Side-chain swaps in a minibinder against a Streptomyces DUF2399 protein

The target was a DUF2399 domain-containing protein from an unclassified Streptomyces, possibly a single domain of it.

Target sequence: MVGDRQSPLDGLGVVLLPAGTTGLRLDLHSRNLIFVENLQAAEALLELLAPSGEPPAILYHAGMPSHDILTHITALADQAAHVAIAPDADLGGTRIATAIWNSLTQTAQQRSVICDIGMTPTHTPQEPWPPDSPVWADLRTMLSSPAAALANGCLTRGYPVEQEGCIVEAMITHLNEAGAQ

Starting 70-residue minibinder: RRRLRRSRVRARGATLEPEDDPDDSLLVAPATLLDDPDYDDALIVFGNSRIFIDEDADDDVDFEVFLYER

Here is the predicted structure of the unmutated complex.
């Protein structure tokens, strides 16, 4: 075993690491870890929050994380004091958030929240799911999951909320509440 | 408004190859990162992260670091 070598990653940026990679350690260097489902959401968050003295680390996942990605998530979430899992507010988001939540250690779970971005008052309402859509029953099954509050929000609104239009405001609210605790 | 400067790092076992070359500096939008087939299933983290490479790593590893211009 020889010592670690720090890459010359000095500043704000983006790391892309193949999911199966071993022999590397990624230090988030942040008290806050935010999971987002959309690349444009990650860009918007970083651009607006970068001027702060303590910018968050933002993990972009493209839909459902693979097993290898979930293994990385377990280790990364243990580094943060506060974790926000901010999927799209729809059935897929409840399932993705549940998978991420279940990958966390119990200690990390105690520092984590699954956010309902649809609670942001500036989101744009979308077309409601048809009354005969299976989405209603499927969302009800998620009421017994770690994503229950998100599932309930989805059922109450009756339409999906994608994160591009509201993720920054939702995460600023989250970060302010986390700082107040 | 912000632009990314490409800094590529490649680990070959315990050997680090040059990460940054002025001739390889490129301005990319983060969305173009998804077009690289080497990262079909990749961990993508935005922020002020640091990467540490174990010198006893078993396999060659390709990863990319992109920095926002100051």
């Amino acid at each position: 075993m020889v010592g670690d070598r720090q890459s010359p990653l000095d500043g704000l940026g983006v790391v892309l690491l193949p999911a199966g990679t071993t022999g590397l350690r990624l230090d988030l260097h942040s008290r806050n870890l935010i999971f987002v489902e959309n690349l444009q959401a990650a860009e918007a968050l970083l651009e607006l929050l970068a001027p702060s003295g303590e910018p968050p680390a933002i993990l972009y996942h493209a839909g459902m994380p693979s097993h290898d990605i979930l293994t990385h998530i377990t280790a990364l979430a243990d580094q943060a004091a506060h974790v926000a899992i901010a999927p799209d507010a729809d059935l897929g988001g409840t399932r993705i958030a549940t998978a991420i939540w279940n990958s966390l250690t119990q200690t990390a779970q105690q520092r984590s929240v699954i956010c309902d971005i649809g609670m942001t008052p500036t989101h744009t309402p979308q077309e409601p799911w048809p009354p005969d859509s299976p989405v209603w029953a499927d969302l009800r099954t998620m009421l017994s999951s770690p994503a229950a509050a998100l599932a309930n929000g989805c059922l109450t609104r009756g339409y999906p909320v994608e994160q591009e239009g509201c993720i920054v405001e939702a995460m600023i609210t989250h970060l302010n509440e986390a700082g107040a605790q | 408004r912000r632009r990314l400067r490409r800094s590529r790092v490649r680990a070959r076992g315990a050997t680090l190859e040059p990460e940054d070359d002025p001739d390889d500096s490129l301005l990319v939008a983060p969305a173009t990162l998804l077009d690289d087939p080497d990262y079909d299933d990749a961990l993508i983290v935005f922020g002020n992260s640091r990467i540490f490479i174990d010198e006893d790593a078993d396999d060659d590893v390709d990863f990319e670091v992109f920095l926002y211009e100051r």

All structures and changes in binding described here were predicted by computation, and none was measured.

The first variant was Ser49Ala/Leu67Asn/Tyr68Ala. Binder loop residue Ser49 had touched target Leu26. In the binder's last strand, Leu67 had touched target Gly11, and Tyr68 had lain against target Leu12, Gly13 and Leu46, with a backbone hydrogen bond to Leu12. Predicted binding worsened greatly, and the variant could not be placed reliably on the target. Losing the large tyrosine ring was a plausible cause, although the three swaps could not be separated.

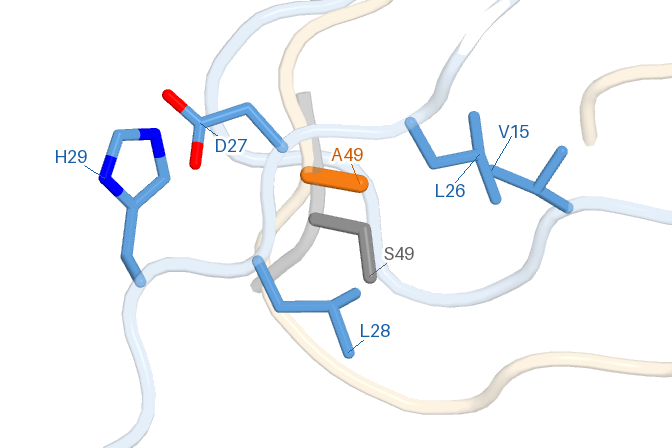
Ser49Ala near target Val15, Leu26 and Leu28, with the old side chain in gray, the new one in orange and target residues in blue. In every panel, a dashed line is a polar contact in that particular model; the description keeps to bonds found in a majority of the models.

The Val9Leu/Leu43Ser variant was also built from the starting design. Binder Val9 had made no steady target contact, whereas Leu43, in the third strand, had sat among target Leu17, Leu59, His72 and Leu76 and formed a backbone hydrogen bond with Leu17. The variant was predicted to be a far weaker binder and had no dependable bound structure. A small polar serine would probably leave this largely hydrophobic pocket unfilled.

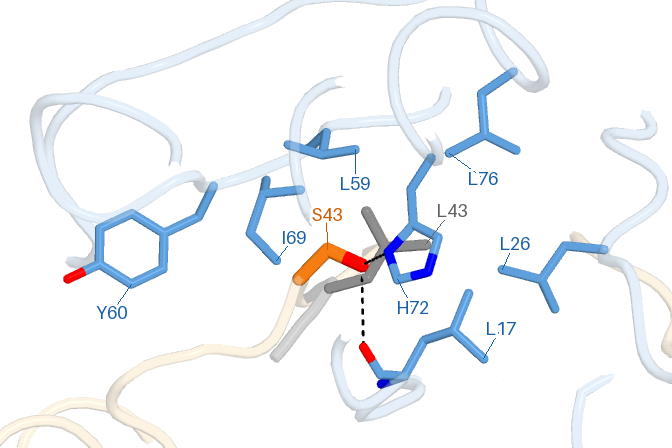
Leu43Ser among target Leu17, Leu59, His72 and Leu76.

Next, Ile51Leu/Phe63Asp was introduced. Ile51, in the binder's fourth strand, had touched target Val15 and Leu24 and paired its backbone with target Ser7. Phe63, in the fifth, had covered target Leu17 and Leu24. The computed outcome was a decline in binding, with the placement left uncertain. Putting a carboxylate against two leucines seemed the likelier cause, although leucine also favors strands less than isoleucine does.

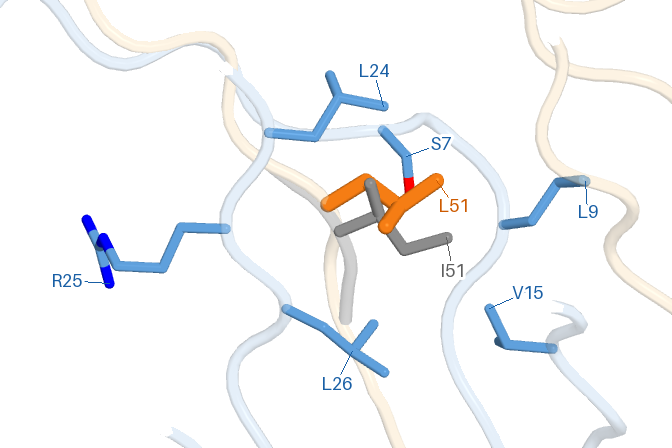
Ile51Leu near target Ser7, Val15 and Leu24.

Ile44Val/Ile51Val shortened two binder strand residues by one carbon each. Ile44 had rested against target Leu16 and Tyr60, with a backbone hydrogen bond to Tyr60, and Ile51 against target Val15 and Leu24. Predicted binding held steady. Both valines kept the original contacts, while binder Glu55 lost its contact with target Val2. Valine probably sufficed because it is also hydrophobic and branched at the beta carbon, a shape suited to strands. The starting design was retained.

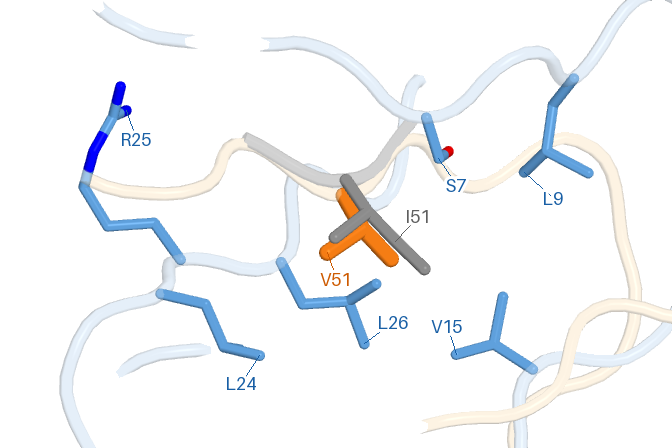
Ile51Val near target Ser7, Val15 and Leu24.

Ile44Val/Glu55Pro/Asp58Glu combined the swap beside target Leu16 and Tyr60 with two in a binder loop, where Glu55 had touched target Val2 and Asp58 had had no regular partner. The variant was predicted to bind neither more strongly nor more weakly than the starting design. Val44 again preserved its contacts, and neither Pro55 nor Glu58 engaged the target consistently. The contact with target Val2 therefore appeared dispensable.

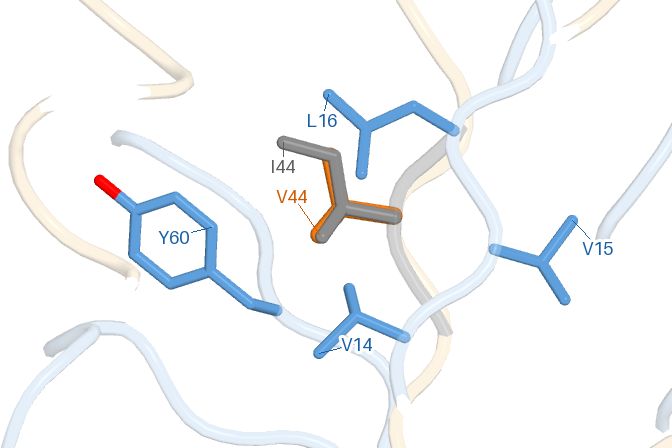
Ile44Val beside target Leu16 and Tyr60.

Ser49Arg/Ile51Val/Ile53Glu altered the binder's fourth strand and the loop before it. Ser49 had touched target Leu26, Ile51 target Val15 and Leu24, and Ile53 target Leu24, with a backbone hydrogen bond to target Arg5. The predicted result was a decline, and no trustworthy complex emerged. Because Val51 had been tolerated earlier, suspicion fell on the two new charges, each placed beside a target leucine.

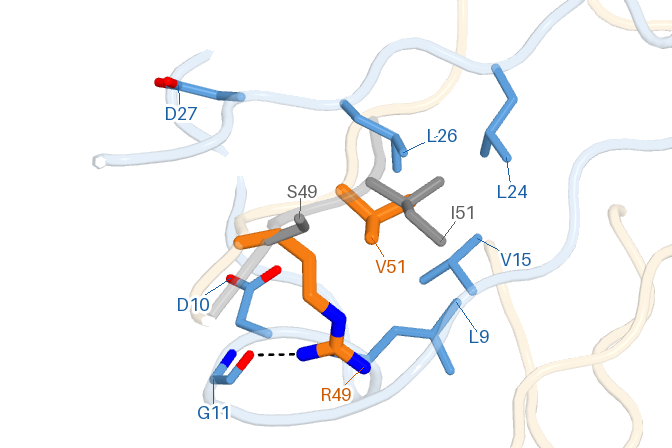
Ser49Arg and Ile51Val near target Val15, Leu24 and Leu26.

Glu55Pro/Tyr68Ala paired two swaps seen before. Binder Glu55 had touched target Val2, and Tyr68 had spanned target Leu12, Gly13 and Leu46. Modelled binding worsened, and the binder's position was again uncertain. Pro55 had been tolerated in another combination, whereas both variants containing Ala68 had lost ground. This pointed to the tyrosine, whose ring can cover the space over a glycine and reach neighboring leucines as a methyl group cannot.

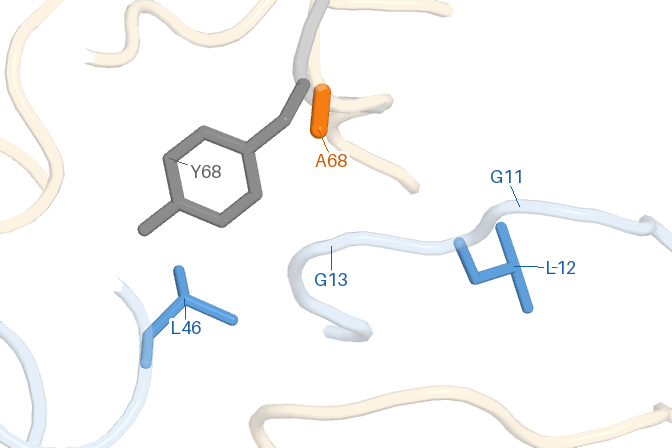
Tyr68Ala near target Leu12, Gly13 and Leu46.

In Asn48Gln/Ile53Leu, the affected binder residues were Asn48, a loop residue hydrogen-bonded to the backbone of target Gly11, and Ile53, which had touched target Leu24. Predicted binding was about equal to that of the starting design. Gln48 instead formed hydrogen bonds with target Gly13, Val14, Asp27 and Arg31 and touched Val15 and Leu26. Leu53 kept target Leu24 and added side-chain contact with Arg5. However, binder Ser49 lost target Leu26, and binder Arg50 lost its backbone bond to target Asp27. The loop seemed to have traded one set of contacts for another.

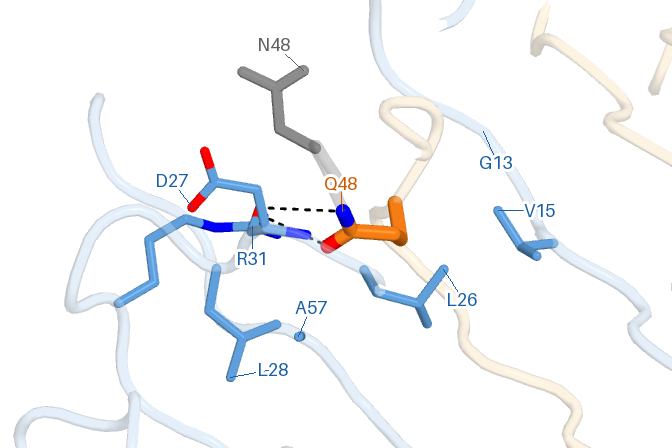
Asn48Gln near target Gly13, Val15, Leu26, Asp27 and Arg31.

Asp54Lys/Arg70Lys followed. Binder loop residue Asp54 had paired its backbone with target Gly23 and lain near the like charge of target Asp4, while the terminal Arg70 had had no lasting contact. No real change in binding was predicted. Lys54 removed the like-charge pairing, kept the backbone bond and touched target Leu24, and Lys70 remained free. Binder Glu55 exchanged target Val2 for a hydrogen bond with Asp4. Any repulsion had probably been mild, as is common for charges exposed to water.

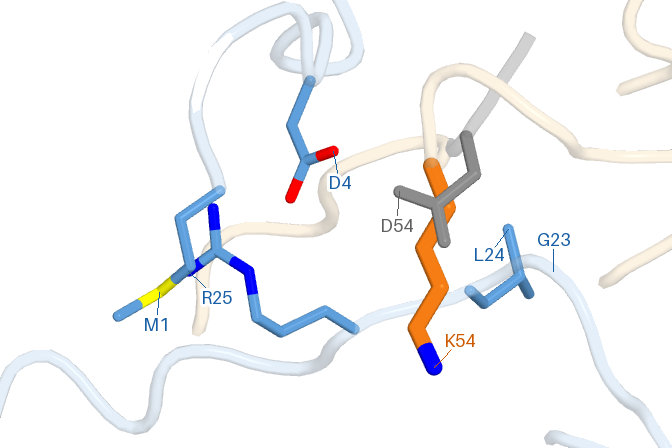
Asp54Lys near target Asp4, Gly23, Leu24 and Arg25.

Ile51Val/Glu64Phe changed binder Ile51, beside target Val15 and Leu24, and Glu64, a fifth-strand residue that had met target Leu16 only through a backbone hydrogen bond. Predicted binding stayed level. Val51 kept target Ser7 and Leu24 but lost Val15, and binder Ser49 gained a hydrogen bond to target Leu28. Phe64 made only the same backbone bond, which may explain why the ring brought no evident benefit.

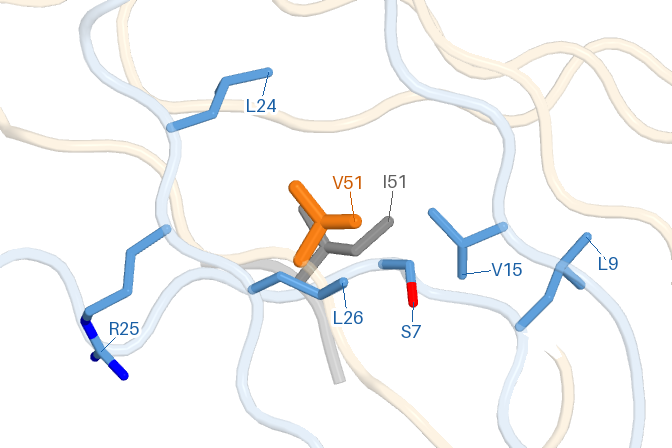
Ile51Val near target Ser7, Val15 and Leu24.

The Glu64Asp/Val65Asn/Arg70Phe variant was likewise made from the starting design. Binder Glu64 had paired with the backbone of target Leu16, Val65 had touched target Leu9, and Arg70 had been free. This was predicted to be a much weaker binder, with no convincing placement. Aspartate and asparagine both favor strands poorly, so placing them side by side may have disturbed the strand pairing. Asn65 also removed a hydrophobic partner for target Leu9.

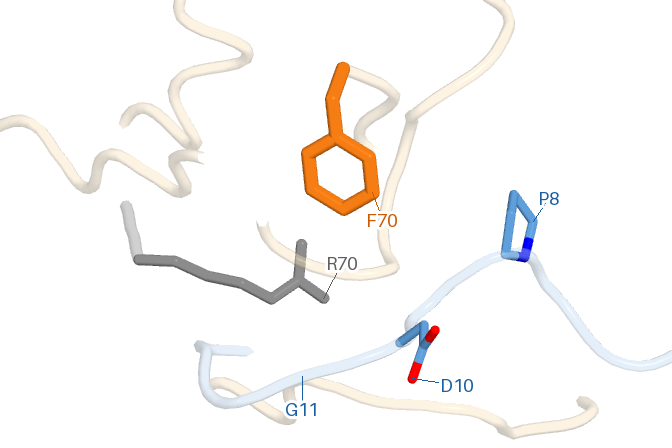
Arg70Phe near target Pro8, Asp10 and Gly11, with the variant laid onto the earlier design's pose.

Pro30Ile/Glu64Phe was then introduced. Pro30, in the binder's helix, had touched target Glu43, and Glu64 had bonded to the backbone of target Leu16. The predicted outcome was an improvement, and this became the best design so far. Ile30 contacted target Leu39, while nearby binder Leu26 reached target Val14 and binder Leu27 reached target Leu39 and Gln40. Phe64 still made only its backbone bond. Replacing proline may have let the helix settle onto this hydrophobic patch, although Pro30Ile was not tested alone.

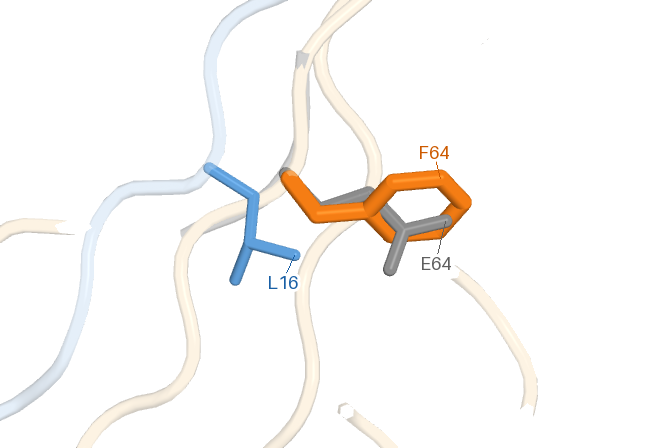
Glu64Phe beside target Leu16.

Ser49Thr/Arg70Phe was added to that design, in which binder Ser49 touched target Leu26 and Arg70 had no stable partner. Predicted binding remained steady, and the swaps were not kept. Thr49 touched target Val15 as well as Leu26, but binder Ile53 lost target Leu24, perhaps offsetting the gain. Phe70 stayed unengaged. Its tolerance here suggested that the earlier loss with Glu64Asp/Val65Asn/Arg70Phe had arisen in the strand.

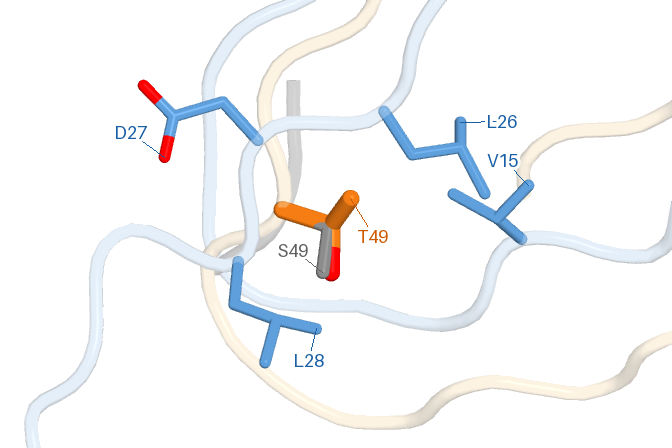
Ser49Thr near target Val15 and Leu26.

The Ile44Thr/Ile51Val/Phe64Glu variant came from the same parent. Binder Ile44 had touched target Leu16 and Tyr60, Ile51 target Val15 and Leu24, and Phe64 the backbone of target Leu16. Binding was predicted to be neither stronger nor weaker, so the parent was retained. Thr44, also beta-branched, kept its contacts, Val51 touched only target Val15, and Glu64 kept the backbone bond. Elsewhere, binder Leu34 gained target Leu16, Phe66 lost side-chain contact with target Val14, and Arg2 lost a salt bridge to target Glu47. Tolerance of the return to glutamate fitted the view that Ile30 had driven the earlier gain.

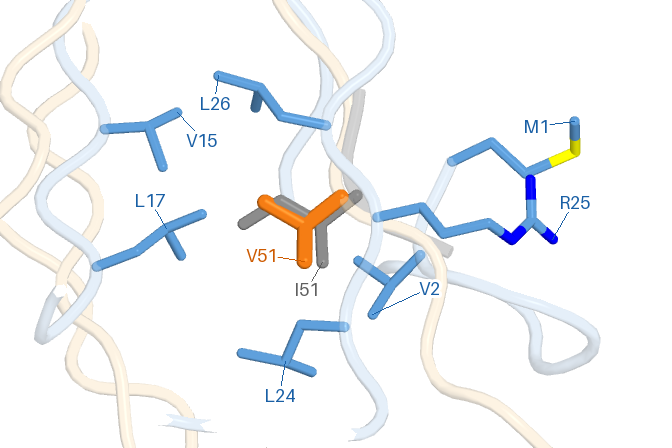
Ile51Val near target Val15, Leu17 and Leu24.

Leu4Tyr/Ile51Val was made next. In the best design so far, Leu4 of the binder's first strand had no steady target contact, and Ile51 touched target Val15 and Leu24. The computed outcome was an improvement, and both swaps were carried forward. Val51 kept those contacts and restored the backbone bond to target Ser7, which the parent had lacked, and binder Leu67 reached target Leu9. Tyr4 made no steady contact, and Val51 had brought no gain in earlier combinations, so the contacts did not clearly explain the result.

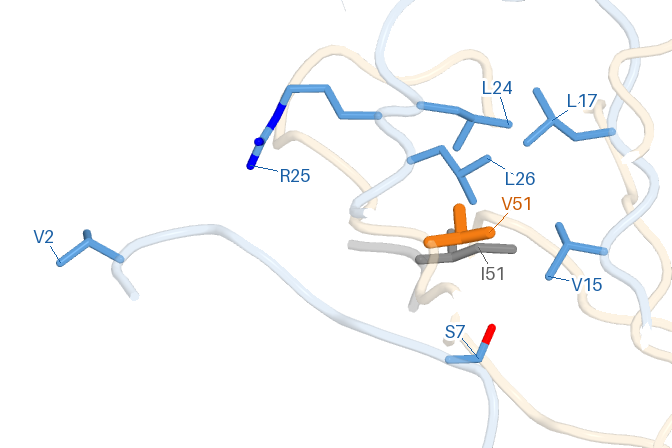
Ile51Val near target Ser7, Val15 and Leu24.

Ile44Val/Val61Gln/Leu67Asn was applied to this new design. Binder Ile44 had touched target Leu16 and Tyr60, loop residue Val61 target Thr21 and Leu24, and Leu67 target Leu9 and Gly11. Predicted binding improved, and the swaps were kept. Val44 preserved its contacts. Gln61 still touched target Thr21 and hydrogen-bonded to the backbone of Thr22, while Asn67 still touched target Leu9 and bonded to the backbone of Asp10. Binder Leu34 gained target Leu16 and Tyr60, and Arg50 bonded to target Gln6, although several hydrophobic contacts were lost elsewhere. The two amides plausibly suited the exposed backbone of the target's loops, but neither was isolated. The result also made Asn67 an unlikely sole cause of the first variant's decline.

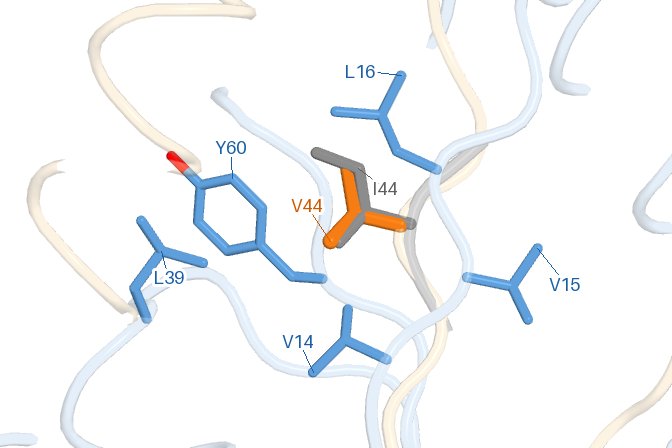
Ile44Val beside target Leu16 and Tyr60.

The best design overall carried Leu4Tyr/Pro30Ile/Ile44Val/Ile51Val/Val61Gln/Glu64Phe/Leu67Asn. It was predicted to bind far better than the starting design, with a confidently modelled interface.

Final sequence: RRRYRRSRVRARGATLEPEDDPDDSLLVAIATLLDDPDYDDALVVFGNSRVFIDEDADDDQDFFVFNYER

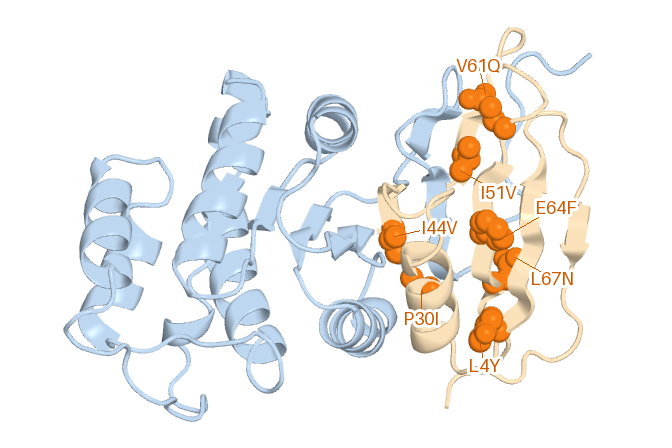
The whole final complex, with the target in pale blue, the binder in pale orange and side chains that differ from the start as orange spheres.

Overall, the predictions favored a binder whose third, fourth and fifth strands paired with the target's backbone and presented hydrophobic side chains. The main anchors appeared to be binder Leu43, in the pocket near target Leu17, His72 and Leu76, and Tyr68, over target Leu12, Gly13 and Leu46. Binder Phe63 and Val65 covered target Leu17 and Leu9, and Phe46, which was never varied, lay among target Val14, Leu39 and Leu46. Binder positions 44 and 51 accepted smaller beta-branched residues, 49 serine or threonine, and 53 isoleucine or leucine. The favored combinations placed isoleucine at helix position 30, facing target Val14 and Leu39, and amides at 61 and 67, within reach of target loop backbone. Binder positions 54, 55, 58 and 70 were permissive. Although swaps were always tested together, the predictions argued against shrinking the anchors, placing charges beside the target's leucines at binder positions 49, 53 or 63, and putting adjacent poor strand formers at 64 and 65.